# Recognition of an SCP2 domain by a nanobody

A protein surface that combines nonpolar side chains with exposed backbone poses a double problem: a partner must fit against the former without burying the latter's polar groups unpaired. The site on this target, an SCP2 sterol-binding domain-containing protein from Rhodobacterales, was of that kind, with helices rich in alanine, methionine and leucine lying beside a short strand.

Target sequence: MSDIITDAVETMNRKIAGRSFDYKVRFELPGEGVFVVDENGARIADEAGDVTLKAKPKVFAAIADGSQNPAAAVMLGKLKISGDMSLALKIGALFG

Starting nanobody (VHH, 124 residues): DVQLVESGGGLVHPGGSLRLSCAASGRTSSIFLKGWFRQAPGKDREFVAAILVRIGRTYYADSVQGRFTISRDNDKNSVYLQMNSLKPEDTAVYYCAAVAIIYKGGEPVLYTYWGRGTQVTVSS

Predicted structure:
Amino acid sequence: MSDIITDAVETMNRKIAGRSFDYKVRFELPGEGVFVVDENGARIADEAGDVTLKAKPKVFAAIADGSQNPAAAVMLGKLKISGDMSLALKIGALFG
Amino acid sequence: DVQLVESGGGLVHPGGSLRLSCAASGRTSSIFLKGWFRQAPGKDREFVAAILVRIGRTYYADSVQGRFTISRDNDKNSVYLQMNSLKPEDTAVYYCAAVAIIYKGGEPVLYTYWGRGTQVTVSS
């Protein structure tokens, strides 16, 4: 189990504290692993989601701290999105 | 399956203005995000501006914030970049980009199409 995935799950749980989700988001971090976020919070699990976000850990961290424009990341292919695109917009609102 | 054609580039003096246009054709109903990148000689392609097609939320690079405005006309499948207070450092080839929803193995994914670019030169 990667320390990077553990840190990502802890960070996500802080960001989503008190929020309600009725969908599942799968986060893929190449070379590190997979975690999911749903109504029960963020947890390490290799499960399908309604939408999948794939990026290197540094890209996710840079989006979270504002140093990487998320639209630019999508356009350059640094952030890959698959599944329900309307949910991708909702997720973007959480981080931006 | 999406074709992008930029227009509106040219030569302008410092402090001047230009308006770039990008017309999309093909399977345009699946376009999710449109925007502009630019590339000066010997430099990497850099982000300029983007707009989410459905909701109109905009994003700008710090270097153009307050000087450039991105807008869209969904009826014409077009995106525009109004460029004011132009500086020599804005000289570059400007590329239109469109992110579309496509299907791979039945799974919807995002894919980026690029235009061929239009030259903007800001010079005395």

All structures and binding effects described here were model predictions, and experiments might show otherwise. Numbering is sequential along each chain and follows no antibody scheme. Each trial applied its replacements to the current lead, initially the starting nanobody, whose variable loops are called CDR1, CDR2 and CDR3.

## Trial 1: p.Lys34Asn + p.Pro108Lys + p.Leu110Phe

In CDR1, Lys34 grazed target Met75. In CDR3, Pro108 and Leu110 formed backbone hydrogen bonds with target Gly83 and Ile81, respectively, and the leucine lay against Ile81 and Met85. Predicted target engagement was reduced relative to the current lead.

Phe110 kept the packing, but both backbone bonds disappeared, as did neighbouring contacts with target Ser82. The loop had probably loosened from the strand.

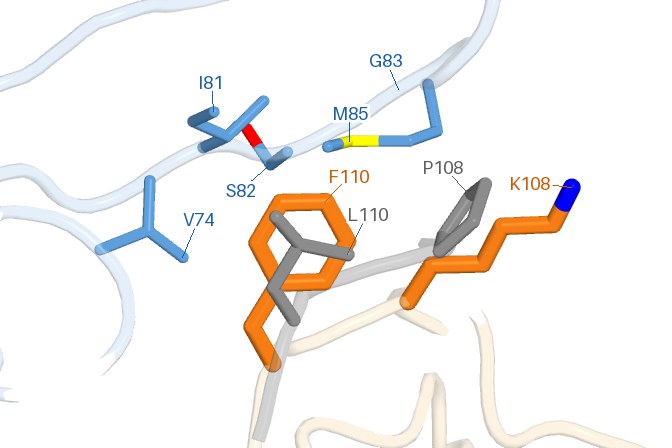
Replacements p.Leu110Phe + p.Pro108Lys near target Ile81, Gly83 and Met85, with old side chains gray, new ones orange and target residues blue. In every panel, a dashed line is a polar contact in that particular model; the discussion ignores those that don't recur across predictions.

## Trial 2: p.Val99Asn + p.Glu107Tyr + p.Pro108Thr

Within CDR3, Val99 rested on target Val74 and Met75, Glu107 hydrogen-bonded to target Ser82, and Pro108 paired with target Gly83. The replacements were predicted to make the nanobody bind far worse.

No reliable pose emerged. Placing a polar amide against nonpolar side chains was one plausible cost.

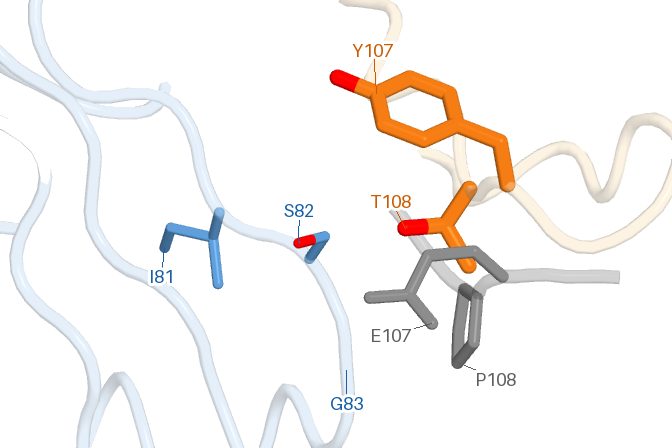
Replacements p.Pro108Thr + p.Glu107Tyr with target Ile81, Ser82 and Gly83.

## Trial 3: p.Ile102Ser + p.Pro108Glu + p.Val109Thr

Ile102 in CDR3 had no stable partner, whereas Pro108 and Val109 met target Gly83 and Ser82. In the model, the variant engaged the target about as strongly as the current lead, which was retained.

Glu108 preserved the Gly83 bond and added packing and a hydrogen bond at target Met85, but approached the like-charged target Asp84. Thr109 made only faint contact, and Leu110 lost its backbone bond. Gains and losses may have cancelled.

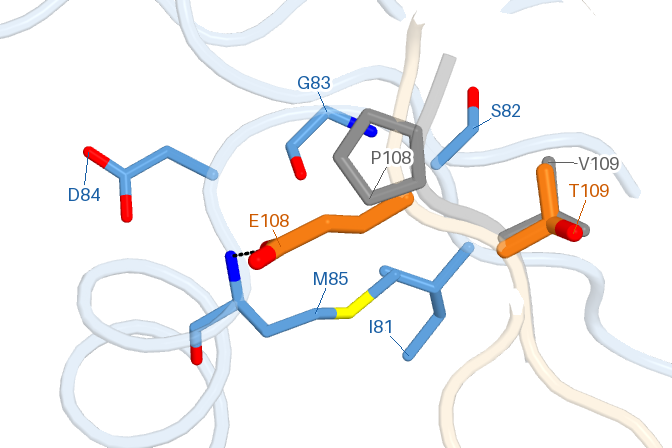
Replacements p.Pro108Glu + p.Val109Thr beside target Ile81 through Met85.

## Trial 4: p.Leu33Ile + p.Val99Ile + p.Pro108Asn

Leu33 in CDR1 touched target Ala71 and Met75, while Val99 met target Val74 and Met75, and Pro108 target Gly83. Predicted binding fell far below that of the current lead.

Ile33 now touched target Met75 and Phe95, Ile99 kept its partners, and Asn108 kept the backbone bond. However, CDR2 lost contacts with target Asn69, Leu89 and Gly96, suggesting that the nanobody had shifted.

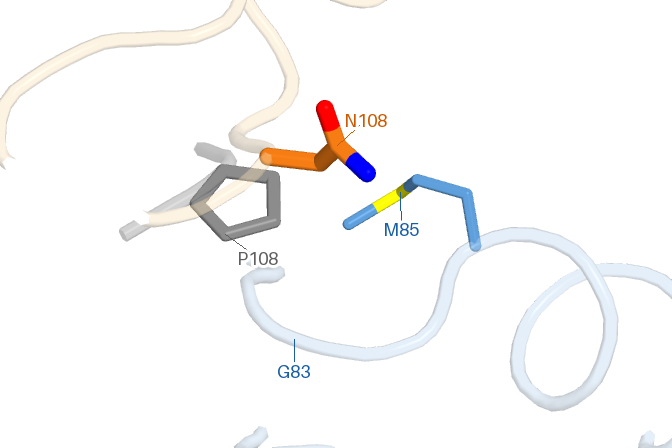
Replacement p.Pro108Asn with target Gly83 and Met85.

## Trial 5: p.Gly35Arg + p.Ile101Asn + p.Pro108Asp

Gly35 in CDR1 scarcely reached target Met75; in CDR3, Ile101 leaned on target Met85 and Pro108 paired with target Gly83. The variant showed a large computed loss in affinity.

Its placement was uncertain. Crowding by arginine, lost nonpolar packing and repulsion between Asp108 and target Asp84 were all possible causes.

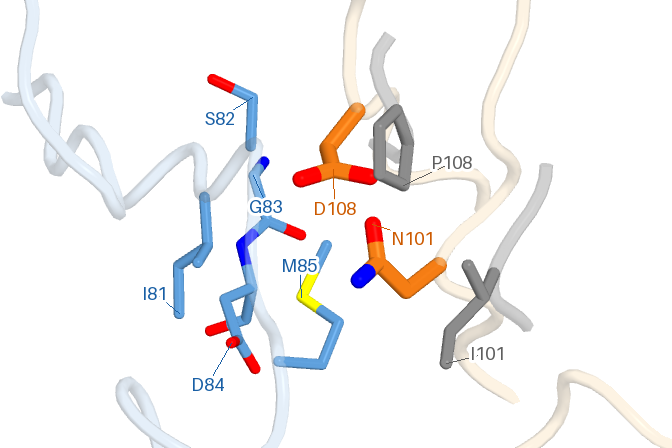
Replacements p.Pro108Asp + p.Ile101Asn overlaid on the earlier pose, beside target Gly83, Asp84 and Met85.

## Trial 6: p.Ile101Glu + p.Thr112Asp

Ile101 contacted target Met85, and Thr112, also in CDR3, lay against target Met75 and hydrogen-bonded to its backbone. Modelled engagement was greatly reduced relative to the current lead.

The complex could not be placed with confidence. Carboxylates are costly to dehydrate and cannot donate hydrogen bonds, so they probably suited these methionine contacts poorly.

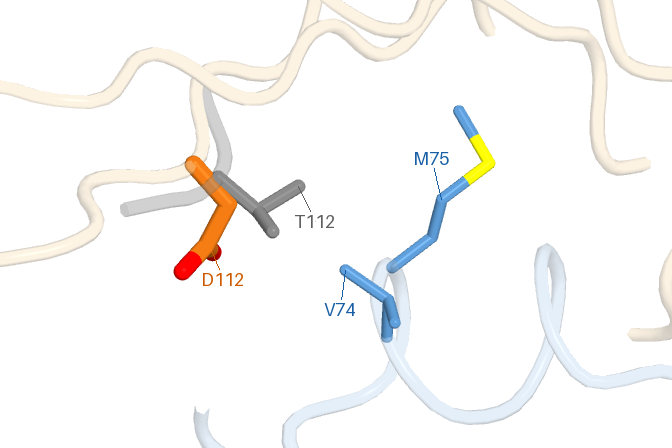
Replacement p.Thr112Asp superimposed on the earlier pose, with target Val74 and Met75.

## Trial 7: p.Lys104Arg + p.Glu107Val

In CDR3, Lys104 made no persistent target contact, while Glu107 touched and hydrogen-bonded to target Ser82. The pair was predicted to make the nanobody bind better, and this variant became the current lead.

Arg104 likewise found no steady partner, and Val107 only brushed target Ser82 and Gly83. The glutamate's hydrogen bond thus appeared dispensable, but the contacts did not explain the gain.

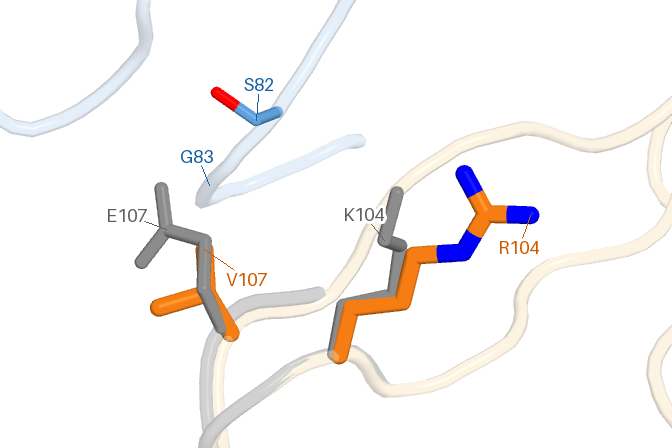
Replacements p.Glu107Val + p.Lys104Arg with target Ser82 and Gly83.

## Trial 8: p.Phe32Ala + p.Val99Arg

Phe32 in CDR1 covered target Leu89, and Val99 sat against target Val74 and Met75. The variant was predicted to engage the target far less strongly than the current lead.

No dependable binding geometry was found. Removing an aromatic ring and introducing a bulky charge may each have disrupted a nonpolar contact.

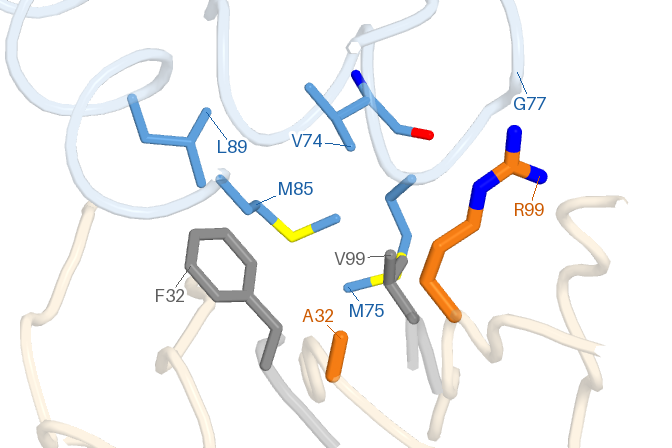
Replacements p.Val99Arg + p.Phe32Ala with target Val74, Met75 and Leu89.

## Trial 9: p.Arg54Ser + p.Pro108Glu + p.Val109Ser

Arg54 in CDR2 lacked a stable partner; Pro108 paired with target Gly83, and Val109 touched target Ser82. Computed binding was down against the current lead.

Both serines made only glancing contacts. Glu108 reached target Met85 but, unlike in trial 3, lacked the Gly83 bond, suggesting that its fit depended on the surrounding sequence.

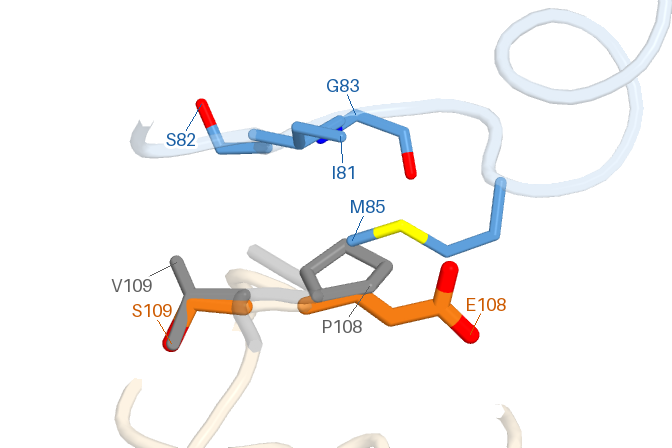
Replacements p.Pro108Glu + p.Val109Ser near target Ser82, Gly83 and Met85.

## Trial 10: p.Gly35Asn + p.Leu110Ile

Gly35 grazed target Met75, while Leu110 paired with the backbone of target Ile81 and nestled against Ile81 and Met85. The result was a large predicted loss in affinity.

The pose was unresolved. Position 35 may have lacked room for a side chain, or isoleucine's branching near the backbone may have disturbed the fit at 110.

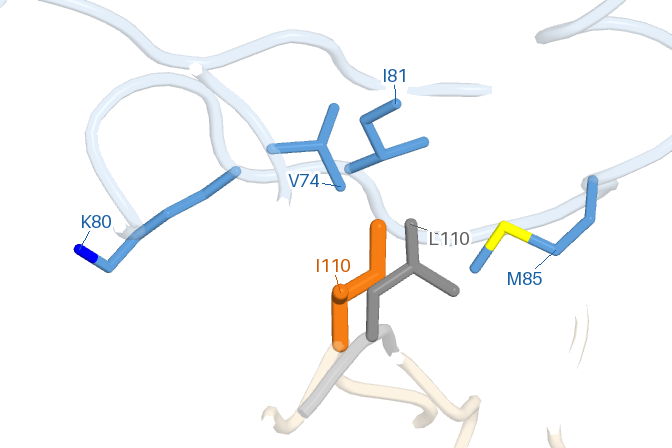
Replacement p.Leu110Ile laid onto the earlier pose, with target Val74, Ile81 and Met85.

## Trial 11: p.Ala50Ser + p.Leu110Tyr

Ala50 in CDR2 lightly touched target Ala71 and Met75; Leu110 held target Ile81 and Met85. Predicted engagement was sharply reduced relative to the current lead.

Ser50 made the same light contacts. Tyr110 retained the packing but lost the backbone bond, as phenylalanine had, and binder Phe32, Tyr59 and Ile101 also lost contacts. The larger ring may have pushed the surfaces apart.

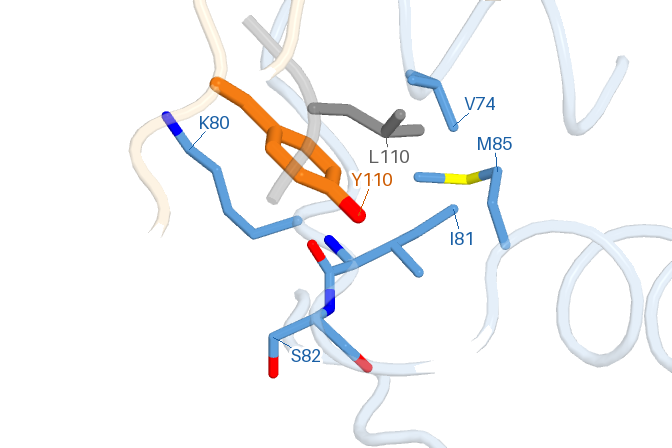
Replacement p.Leu110Tyr among target Val74, Ile81 and Met85.

## Trial 12: p.Phe32Tyr + p.Gly35Trp

In CDR1, Phe32 rested on target Leu89 and Gly35 just reached target Met75. These replacements made the nanobody bind far worse in the model.

No trustworthy pose remained. Crowding at position 35 would fit the arginine and asparagine variants too, although the added hydroxyl of Tyr32 could have contributed.

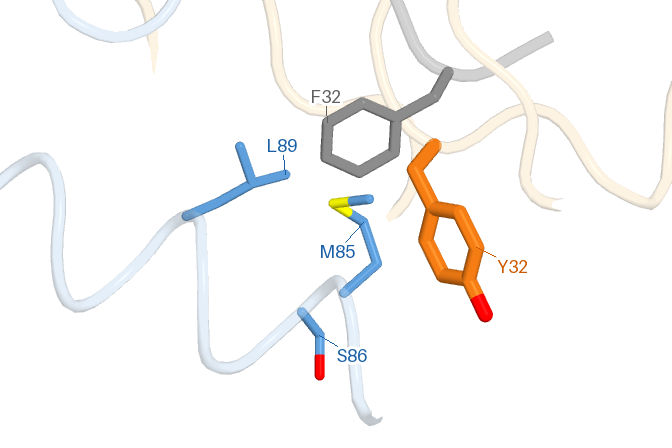
Replacement p.Phe32Tyr with target Met85, Ser86 and Leu89.

## Trial 13: p.Leu33Ile + p.Lys34Arg + p.Ala100Leu

Leu33 contacted target Ala71 and Met75, Lys34 brushed that methionine, and Ala100 in CDR3 had no steady partner. The variant was predicted to engage the target more strongly than the current lead, and took its place.

Ile33 lay on target Val74 and Met75, Arg34 remained marginal, and Leu100 made no lasting contact. In CDR2, Arg54 and Ile55 gained packing against target Leu89, perhaps through a resettling of the loops. Since p.Leu33Ile had also featured in the unfavorable trial 4, the credit belonged to the combination.

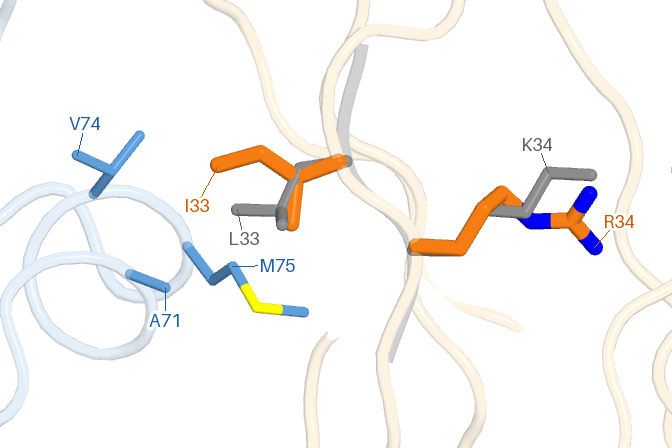
Replacements p.Leu33Ile + p.Lys34Arg near target Ala71, Val74 and Met75.

## Trial 14: p.Tyr59His + p.Ile101Ser

Tyr59 in CDR2 spanned target Asn69, Pro70 and Ala71, and Ile101 met target Met85. Expected binding was down compared with the current lead.

His59 retained only Ala71, and Ser101 hardly reached Met85. The smaller, more polar side chains probably covered too little surface, despite added packing by binder Val107 and Pro108.

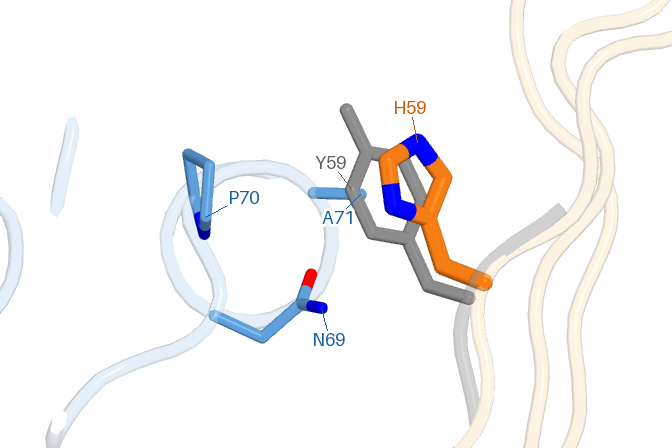
Replacement p.Tyr59His beside target Asn69, Pro70 and Ala71.

## Trial 15: p.Phe32Trp + p.Arg54Pro + p.Val109Thr

Phe32 now covered target Met85 and Leu89, Arg54 touched that leucine and hydrogen-bonded to target Ser86, and Val109 met target Ser82. The variant showed a large modelled loss in affinity.

Trp32 and Pro54 kept their packing partners, but the Ser86 bond vanished. Thr109 made faint contact and Leu110 lost its backbone bond. Trial 3 had tolerated those last changes, so the replacements at 32 and 54 were the likelier causes.

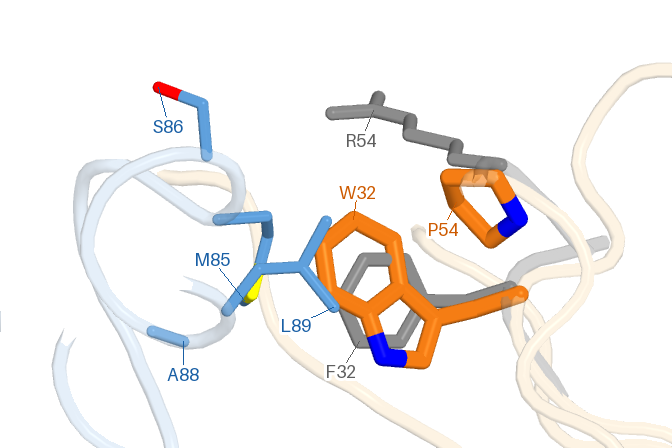
Replacements p.Phe32Trp + p.Arg54Pro with target Met85, Ser86 and Leu89.

## Trial 16: p.Ala50Ser + p.Val99Ala + p.Ile101Pro

Ala50 skimmed target Ala71 and Met75, Val99 contacted target Val74 and Met75, and Ile101 target Met85. Computed engagement was reduced relative to the current lead.

Ser50 stayed peripheral and Pro101 still met Met85. Neither Ala99 nor binder Ile33 now packed against Val74, and Thr112 lost its hydrogen bond, suggesting an underfilled interface.

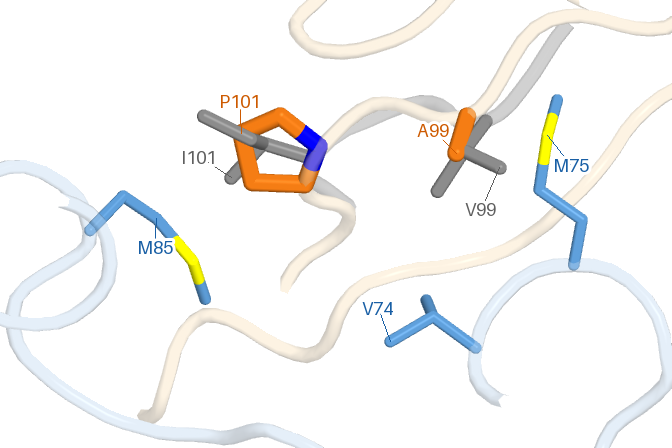
Replacements p.Val99Ala + p.Ile101Pro with target Val74, Met75 and Met85.

## Trial 17: p.Leu52Ile + p.Leu110Gln + p.Thr112Phe

Leu52 in CDR2 lay on target Leu89, Leu110 held target Ile81 and Met85, and Thr112 bonded to the backbone of target Met75. Predicted binding was steeply down against the current lead.

Ile52 made only light contact. Gln110 hydrogen-bonded to the Ile81 backbone but lost the packing, whereas Phe112 packed against target Met75 and Gly77 without a hydrogen bond. Each of the latter two supplied only part of its predecessor's chemistry, which probably contributed to the loss.

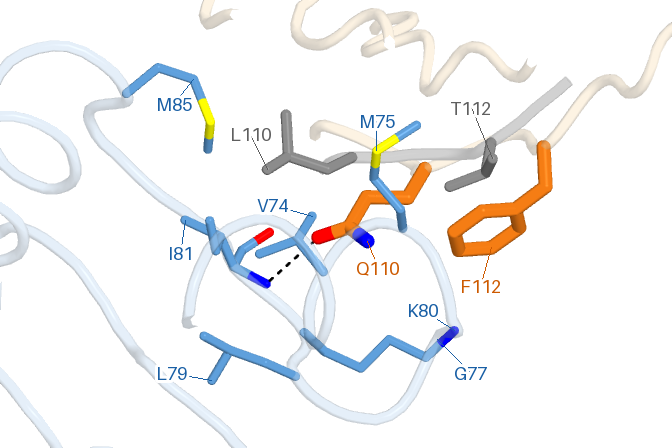
Replacements p.Leu110Gln + p.Thr112Phe among target Met75, Gly77, Ile81 and Met85.

## The final design: p.Leu33Ile + p.Lys34Arg + p.Ala100Leu + p.Lys104Arg + p.Glu107Val

The best design combined the replacements of trials 7 and 13. It was predicted to bind far better than the starting nanobody, with a confidently modelled interface.

Final sequence: DVQLVESGGGLVHPGGSLRLSCAASGRTSSIFIRGWFRQAPGKDREFVAAILVRIGRTYYADSVQGRFTISRDNDKNSVYLQMNSLKPEDTAVYYCAAVLIIYRGGVPVLYTYWGRGTQVTVSS

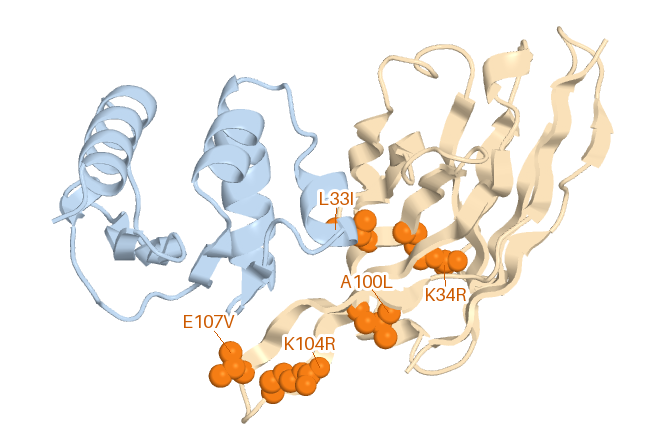
The whole final complex, with the target pale blue, the binder pale orange and side chains that differ from the start as orange spheres.

## What the predictions favored

The predictions favored close nonpolar coverage of the target's helices. Binder Ile33 and Val99 covered target Val74 and Met75, while binder Phe32, Leu52, Ile55 and Ile101 covered the patch formed by target Met85 and Leu89. The aromatic rings of binder Tyr59 and framework Phe37, Phe47 and Trp114 lay along the stretch from target Asn69 to Leu76, although the framework was never varied.

Hydrogen bonds went mostly to the target's backbone: from binder Pro108 to Gly83, Leu110 to Ile81, Thr112 to Met75 and Arg57 to Gly96, with binder Arg54 also bonding to target Ser86. Leucine at 110 and threonine at 112 each combined such a bond with packing, and no variant lacking Pro108 improved on the lead.

Because replacements always came in groups, the lessons for single positions remained inferences. The predictions disfavored a side chain at binder position 35, polar or charged residues at 99 and 101, and departures from Phe32, Val99, Leu110 or Thr112, even conservative ones. They favored keeping that core intact and pairing modest repacking with changes at its margins.